An asparagine on a loop of the ribosomal processing cysteine protease Prp, from Spirochaetota, lay at the centre of the site bound by this antibody Fv. The structures and outcomes described here all came from computation, and none was verified by experiment.

Target sequence: MITVMFNVYANGLLNTITISGHAEFDKKGKDIVCAAVSVLIQTFYMTLKQLDGLIVNLIDDKVFSVTIENDFKNYTETLYGICSFLLTGIYLLKKNYPDYIKIINKGVNNGTS

Starting Fv: VH: EVQLVESGGGLVQPGGSLRLSCAASGFTIGYRAIHWVRQAPGKGLEWVASIIKYIQFTSYADSVKGRFTISADTSKNTAYLQMNSLRAEDTAVYYCARVLPKSPGASFDYWGQGTLVTVSS VL: DIQMTQSPSSLSASVGDRVTITCRASQSIGIYLAWYQQKPGKAPKLLIYSSSNLQSGVPSRFSGSRSGTDFTLTISSLQPEDFATYYCQQSYSSSIGGPTFGQGTKVEIK

Folding the sequences together gives this model.
Amino acid sequence: MITVMFNVYANGLLNTITISGHAEFDKKGKDIVCAAVSVLIQTFYMTLKQLDGLIVNLIDDKVFSVTIENDFKNYTETLYGICSFLLTGIYLLKKNYPDYIKIINKGVNNGTS
Amino acid sequence: EVQLVESGGGLVQPGGSLRLSCAASGFTIGYRAIHWVRQAPGKGLEWVASIIKYIQFTSYADSVKGRFTISADTSKNTAYLQMNSLRAEDTAVYYCARVLPKSPGASFDYWGQGTLVTVSS
Amino acid sequence: DIQMTQSPSSLSASVGDRVTITCRASQSIGIYLAWYQQKPGKAPKLLIYSSSNLQSGVPSRFSGSRSGTDFTLTISSLQPEDFATYYCQQSYSSSIGGPTFGQGTKVEIK
């Protein structure tokens, strides 16, 4: 079971998204779901890193977690596109593989606690 | 041009129901946070509810939780506030408002004209 | 909930006066504070977001500042169109509660 947990800023932009309980990439019975989630989240992170001056923090430990800091610079409209693409992909995977993905929407959290 | 237009207000008895609409133009409501804020006659502003449709997020003030339901129809670019079990203290002008895109906080850059809800016997 | 204490509740001023309105949050909200102007029968209008950022189309005589949990709206030289009610609003919001508003400050002609 892959758990996708996220929260957003009050304007709807993604603050933090965390992938946990990630099956090991080698497990054959779940590899296609793990591979799809992995490509989505890693592409998301790499795309964000191309935006000069945007502060994006990665935790790659027991969980994979990406945080966008609240100084969006001039990228707000670009971030709506990127964040919307990512979450649309995650919900599509949940629809197609409901037994393998759990989504936890933490709601609005302005970057504290 | 960004515009929000509320409708559906009127006179209703205590315990009754009303549905308010907030038609948006100049932006897509699915990706933006839309809020309802009310103002009782001669009083200040009180936040009521919020929705961010694309992440299926809703939030409510304690004063309306369980009685009001916020929703959105992205095909009509319209948000709704279903108000049930109405009370006299719900009498107010109801505004819908959009959160300013470039700020991480809930600052409201566009507001509708408001629609009056009167709850009285 | 984060309570916003706005002061004064009303004031009288003349055209050309420097006007100051204060707002205090009951807990830390960082920079997440907005200021609105509201005239009778009209929707609120955003003046300042994130404590000190002037909204597009708002005259430069309006400014906002922050010291800890104390926030100030200043009108450097009051104009006839500035007689209105002003609200602060914490825009911090969280999973526990939404934005909250101060009770308002009515600015009247002296």

Residues are numbered sequentially along each chain, not by an antibody scheme. Binder residues carry VH or VL.

That asparagine, target N11, was initially held by CDR-H3. VH V99 rested against it, and the backbones of VH P101 and S103 hydrogen-bonded to it. CDR-H1 faced the target helix bearing E77, Y80 and S84, while CDR-H2 reached from that helix to the strand residues F6, V8 and N105. VL mainly met the target loop around V108 and N110.

## Step 1: VH I52L

Basically, VH I52L pushed predicted binding downward. Both isomers packed on target G12 from CDR-H2, and the variant even gained hydrogen bonds from the VH I55 and P104 backbones, so the contacts did not explain the decline. Isoleucine's branch near the backbone may have fitted better here. The starting design remained the running best.

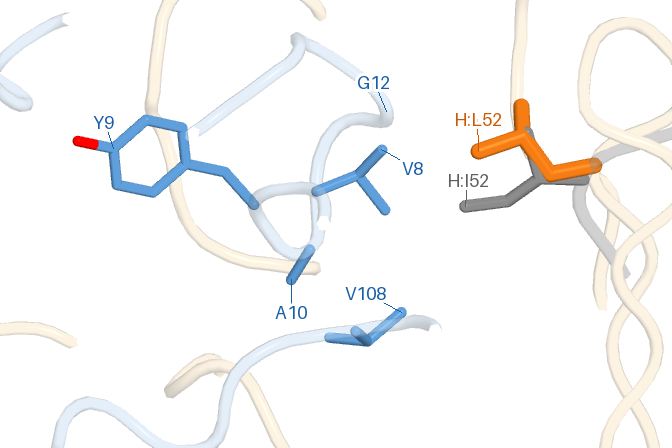
VH I52L near target V8, A10 and G12, with the old side chain gray, the new one orange and target residues blue. Throughout, dashed lines are the polar contacts of just the one model drawn; a bond that most other predictions lack is treated as absent in the text.

## Step 2: VL S95P

Introducing VL S95P left predicted binding essentially intact. In CDR-L3, the serine had made a backbone-to-backbone hydrogen bond with target V108. Proline, which has no amide hydrogen, leaned on target N109 instead, and the VL S93 bond to target N110 also disappeared. The new packing perhaps offset these losses. Serine was kept.

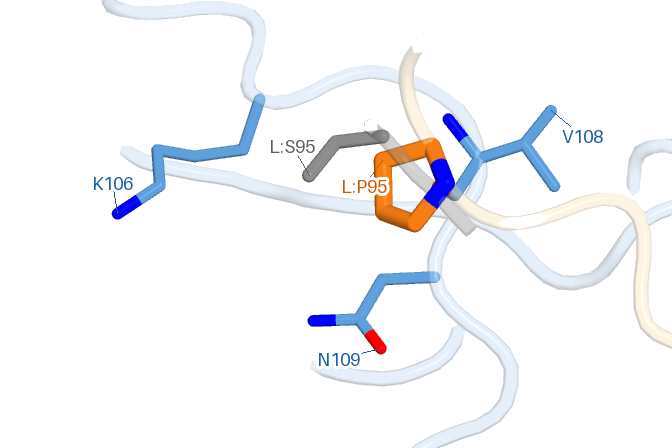
VL S95P beside target K106, V108 and N109.

## Step 3: VH G105L

For VH G105L, the prediction was strongly unfavorable. This CDR-H3 glycine had only grazed target A10, N11 and N110, whereas leucine pressed on N110. In CDR-L3, VL S93 and S95 lost their backbone bonds to the target, and VL S94 took up contact with target V108. The added bulk seemed to disturb the neighbouring loop in this background, and glycine stayed.

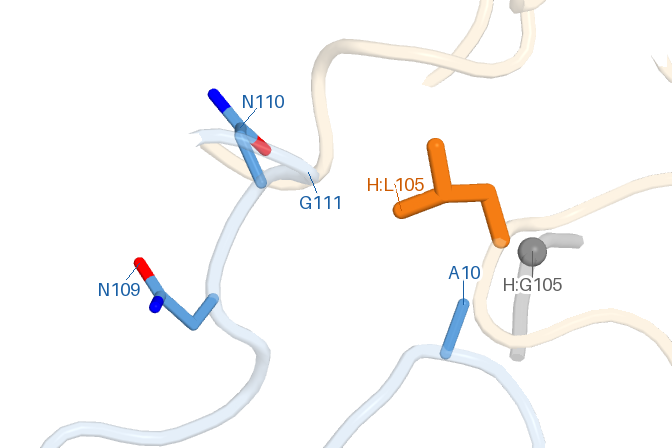
VH G105L with target A10, N109, N110 and G111.

## Step 4: VH A33V

VH A33V moved predicted binding upward. The CDR-H1 alanine had scarcely reached target A10 and N11, but valine packed against N11. VH P101 also settled against target Y80, although VL Y92 lost its bond to target N110. Valine's extra methyl groups plausibly filled a small gap beside the central asparagine. This design became the running best.

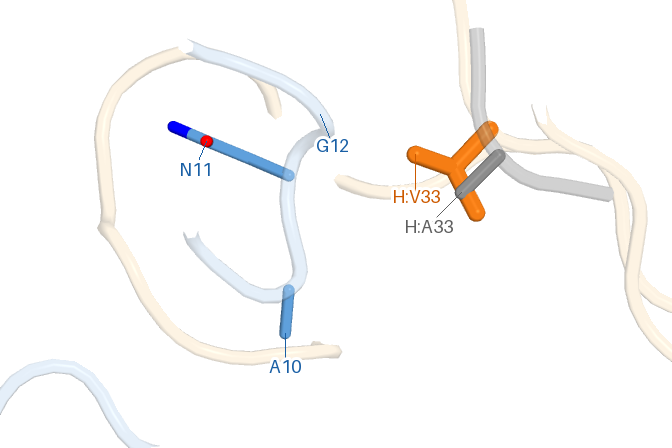
VH A33V next to target A10, N11 and G12.

## Step 5: VH F57Y, P101S and G105L

Introducing VH F57Y, P101S and G105L together left predicted binding about the same. In CDR-H2, tyrosine covered target G107 and V108 as phenylalanine had. In CDR-H3, serine preserved proline's backbone bond to target N11 and its packing on Y80. VH R32 gained a hydrogen bond to target Y80, while VL Y32 lost one to target N70.

This time the leucine only brushed target A10, with no packing on N110. Its cost in step 3 therefore seemed to depend on its surroundings, though no single substitution could be credited with the difference. None was carried forward.

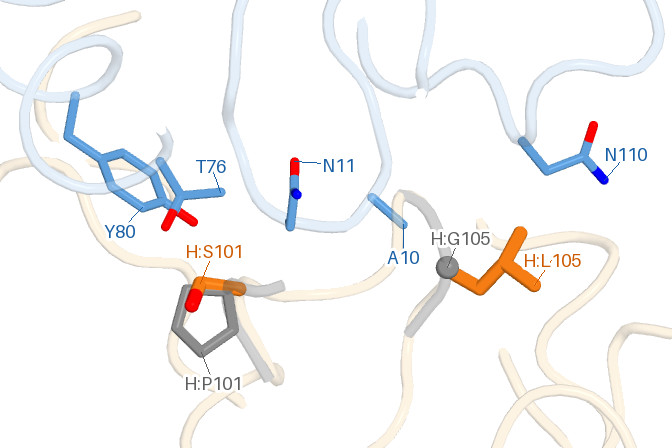
VH P101S and G105L among target A10, N11, T76, Y80 and N110.

## Step 6: VH V33Y

VH V33Y was predicted to be highly unfavorable. Valine had packed only on target N11, while tyrosine spread across A10, N11, G12 and V108. Despite some new contacts elsewhere, VH Y31 came off target S84 and VH F57 came off target V108. The ring was probably too large for a space that alanine underfilled, so touching more of the target did not help. Valine was retained.

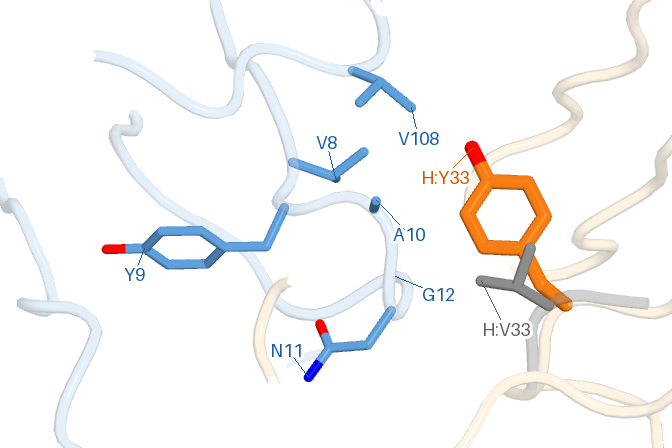
VH V33Y against target A10, N11, G12 and V108.

## Step 7: VH I55N

VH I55N drove predicted binding sharply downward. The CDR-H2 isoleucine had lain on a hydrophobic patch formed by target F6, V8 and L87. Asparagine packed only on F6, while its backbone kept the bond to target N105 and added one to Y91. A likely cost was placing a polar amide against nonpolar groups that could not replace its hydrogen bonds to water. The substitution was dropped.

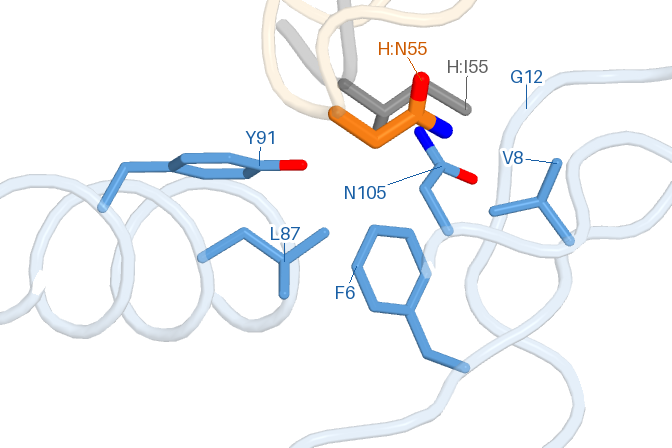
VH I55N near target F6, V8, L87, Y91 and N105.

## Step 8: VH R32P, VH G105N and VL S91K

Introducing VH R32P, VH G105N and VL S91K lowered predicted binding greatly. The CDR-H1 arginine had formed a salt bridge with target E77 and lain against Y80, whereas proline lost the bridge and hardly reached the ring. The new asparagine and lysine, like their predecessors, only skimmed the target near A10. Packing on target L87, V108 and N110 was lost elsewhere.

The missing salt bridge was a reasonable suspect, but proline's backbone constraint or crowding by the other substitutions could also have contributed. The running best was unchanged.

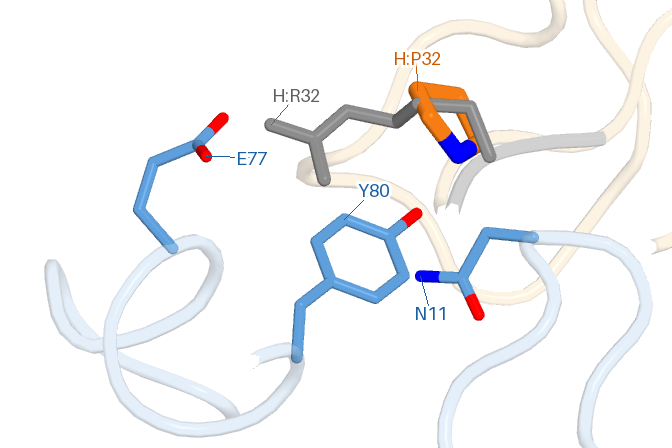
VH R32P with target N11, E77 and Y80.

## Step 9: VH Y31I

The prediction for VH Y31I was favorable. In CDR-H1, tyrosine had packed on target Y80 and S84, and isoleucine touched both only lightly. The contacts thus gave no clear reason for the gain, although a smaller side chain may have sat more easily against the helix. Isoleucine joined VH V33 in the running best.

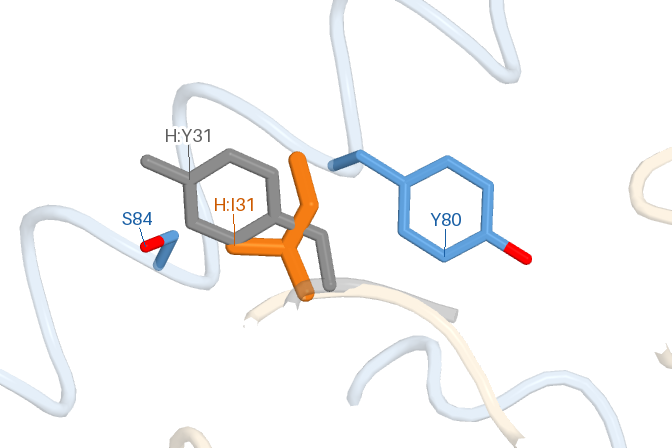
VH Y31I facing target Y80 and S84.

## Step 10: VH I55A, Q56R and F57V

Basically, VH I55A, Q56R and F57V together pushed predicted binding upward. Alanine gave up the packing on target F6, V8 and L87 and the bond to Y91, but kept its backbone bond to N105. Arginine lay on target Y91 as glutamine had, and added another backbone bond to N105. Valine stayed on target G107 but no longer reached V108.

Smaller side chains may have let CDR-H2 sit better against the target strand, though the gain belonged to the set as a whole. The result also suggested that asparagine's polarity or shape, more than lost packing, had been the problem in step 7. All three were carried forward.

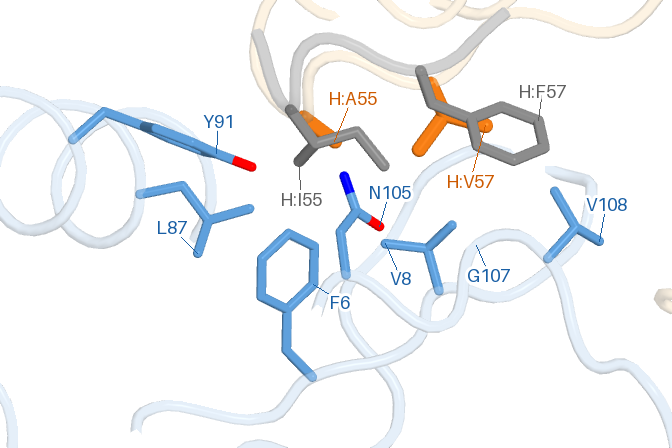
VH I55A and F57V with target F6, V8, L87, N105, G107 and V108.

## Step 11: VL Y92F

Introducing VL Y92F made little difference to predicted binding. In the running best, this CDR-L3 tyrosine packed on target N110 and G111, and its backbone was again bonded to N110. Phenylalanine kept only that bond, which suggested that the hydroxyl and the packing added little. Tyrosine stayed.

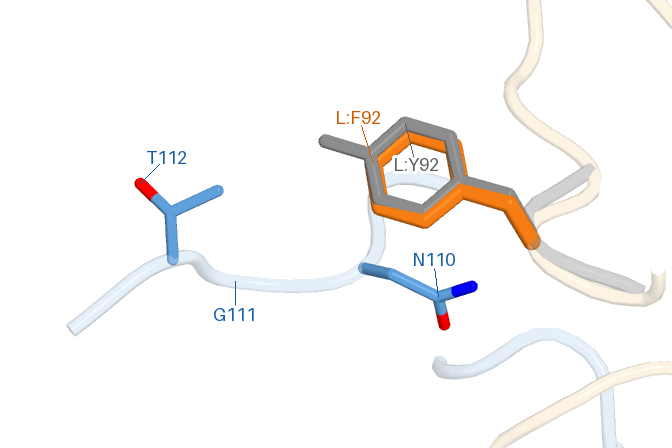
VL Y92F beside target N110, G111 and T112.

## Step 12: VL Y32S

VL Y32S had no clear predicted effect. The CDR-L1 tyrosine had hydrogen-bonded to target N70, while the much shorter serine made no lasting contact. A polar bond at the edge of an interface may be worth little, since water can take its place. The substitution was not adopted.

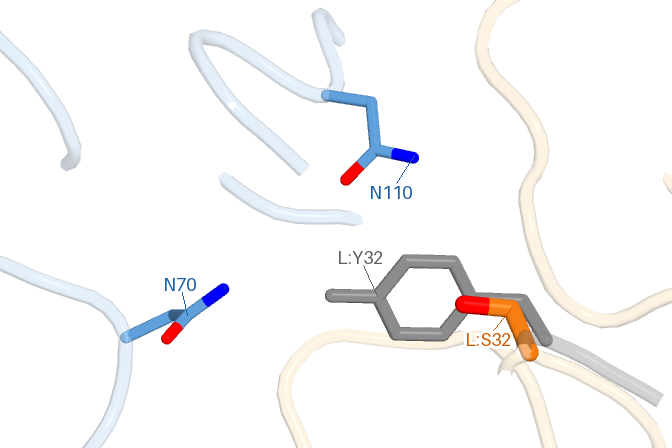
VL Y32S near target N70 and N110.

## Step 13: VH V57Y

VH V57Y moved predicted binding neither up nor down. Tyrosine kept valine's packing on target G107 and restored contact with V108. Since a ring could return without penalty, the smaller residue here was unlikely to explain step 10 by itself. Valine remained.

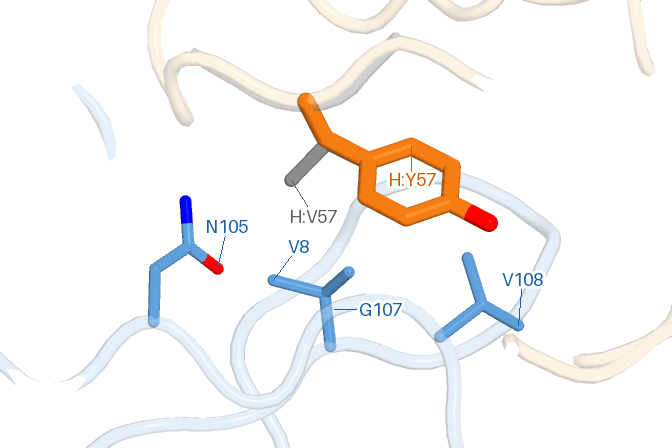
VH V57Y with target V8, N105, G107 and V108.

## Step 14: VH S103A

Introducing VH S103A left modelled binding much as it was. This CDR-H3 residue bonded to target N11 through its backbone, so alanine did the same without a hydroxyl. The light packing of VH I31 on target Y80 slipped away at no evident cost. The running best kept serine.

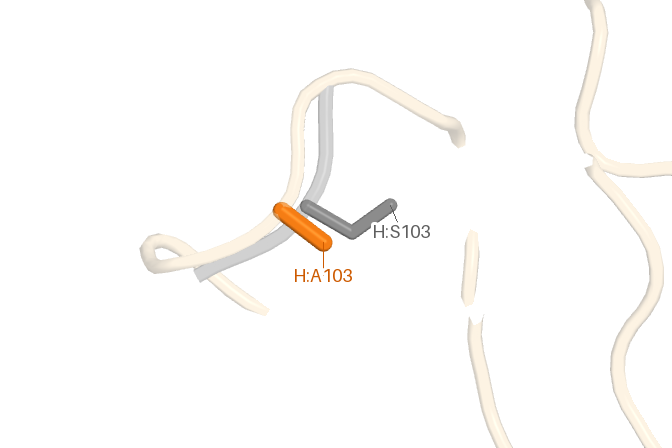
VH S103A, with no target residue close enough to be drawn.

## Step 15: VL Y92R

VL Y92R was predicted to be roughly neutral. Arginine lost both the backbone bond to target N110 and the packing on N110 and G111, and merely brushed A10, N110, T112 and S113. Together with step 11, this implied that the position contributed little. Tyrosine was again retained.

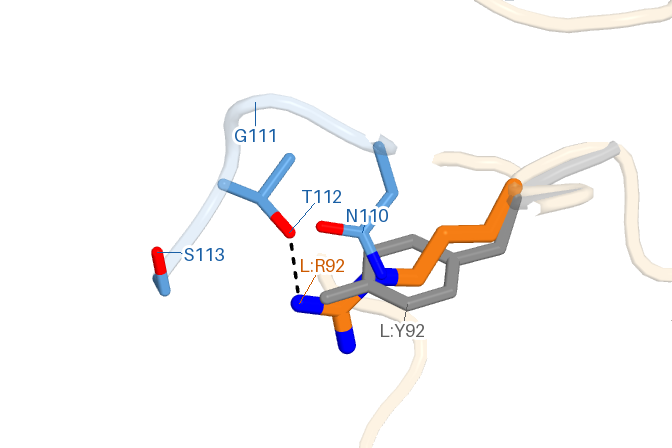
VL Y92R alongside target N110, G111, T112 and S113.

## Step 16: VH R56Q

Reverting with VH R56Q left predicted binding about level. Glutamine kept both the packing on target Y91 and the backbone bond to N105, although VH I31 again left target Y80. The positive charge thus appeared dispensable. With step 13, this pointed toward VH I55A as a source of the gain in step 10, but that substitution was never tested alone. Arginine stayed.

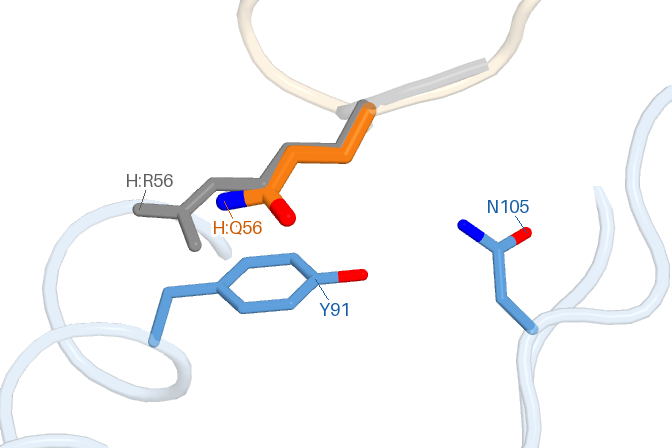
VH R56Q beside target Y91 and N105.

## The resulting design

The best design overall came from step 10 and carried VH Y31I, A33V, I55A, Q56R and F57V, with VL unchanged. Its predicted binding was far better than that of the start, and its interface was modelled with confidence.

Final Fv: VH: EVQLVESGGGLVQPGGSLRLSCAASGFTIGIRVIHWVRQAPGKGLEWVASIIKYARVTSYADSVKGRFTISADTSKNTAYLQMNSLRAEDTAVYYCARVLPKSPGASFDYWGQGTLVTVSS VL: DIQMTQSPSSLSASVGDRVTITCRASQSIGIYLAWYQQKPGKAPKLLIYSSSNLQSGVPSRFSGSRSGTDFTLTISSLQPEDFATYYCQQSYSSSIGGPTFGQGTKVEIK

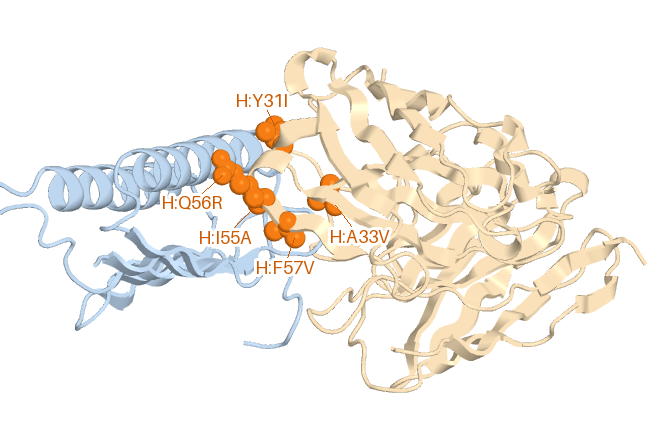
The whole final complex, with the target pale blue, the binder pale orange and side chains that differ from the start as orange spheres.

## What this target wanted from a binder

The predictions favored a close fit around target A10, N11 and G12. That meant valine at VH 33, isoleucine over leucine at VH 52, and a CDR-H3 backbone placed to bond with A10 and N11. Along the target helix, they favored isoleucine over tyrosine at VH 31. The best design also kept the VH R32 salt bridge to E77, VH Y54 on C83, S84 and L87, and VH P104 on Y9, N70 and F72, though none was tested in isolation.

At target N105, the predictions favored backbone bonds from CDR-H2, with a small nonpolar residue at VH 55, arginine or glutamine at VH 56, and valine or tyrosine at VH 57. VH 103 and VL 32, 92 and 95 tolerated the substitutions tried.

The features to avoid were a large ring at VH 33, a polar amide at VH 55 and the combination that put proline at VH 32, while glycine was the safest choice at VH 105. Throughout, fit mattered more to predicted binding than how much of the target a side chain touched.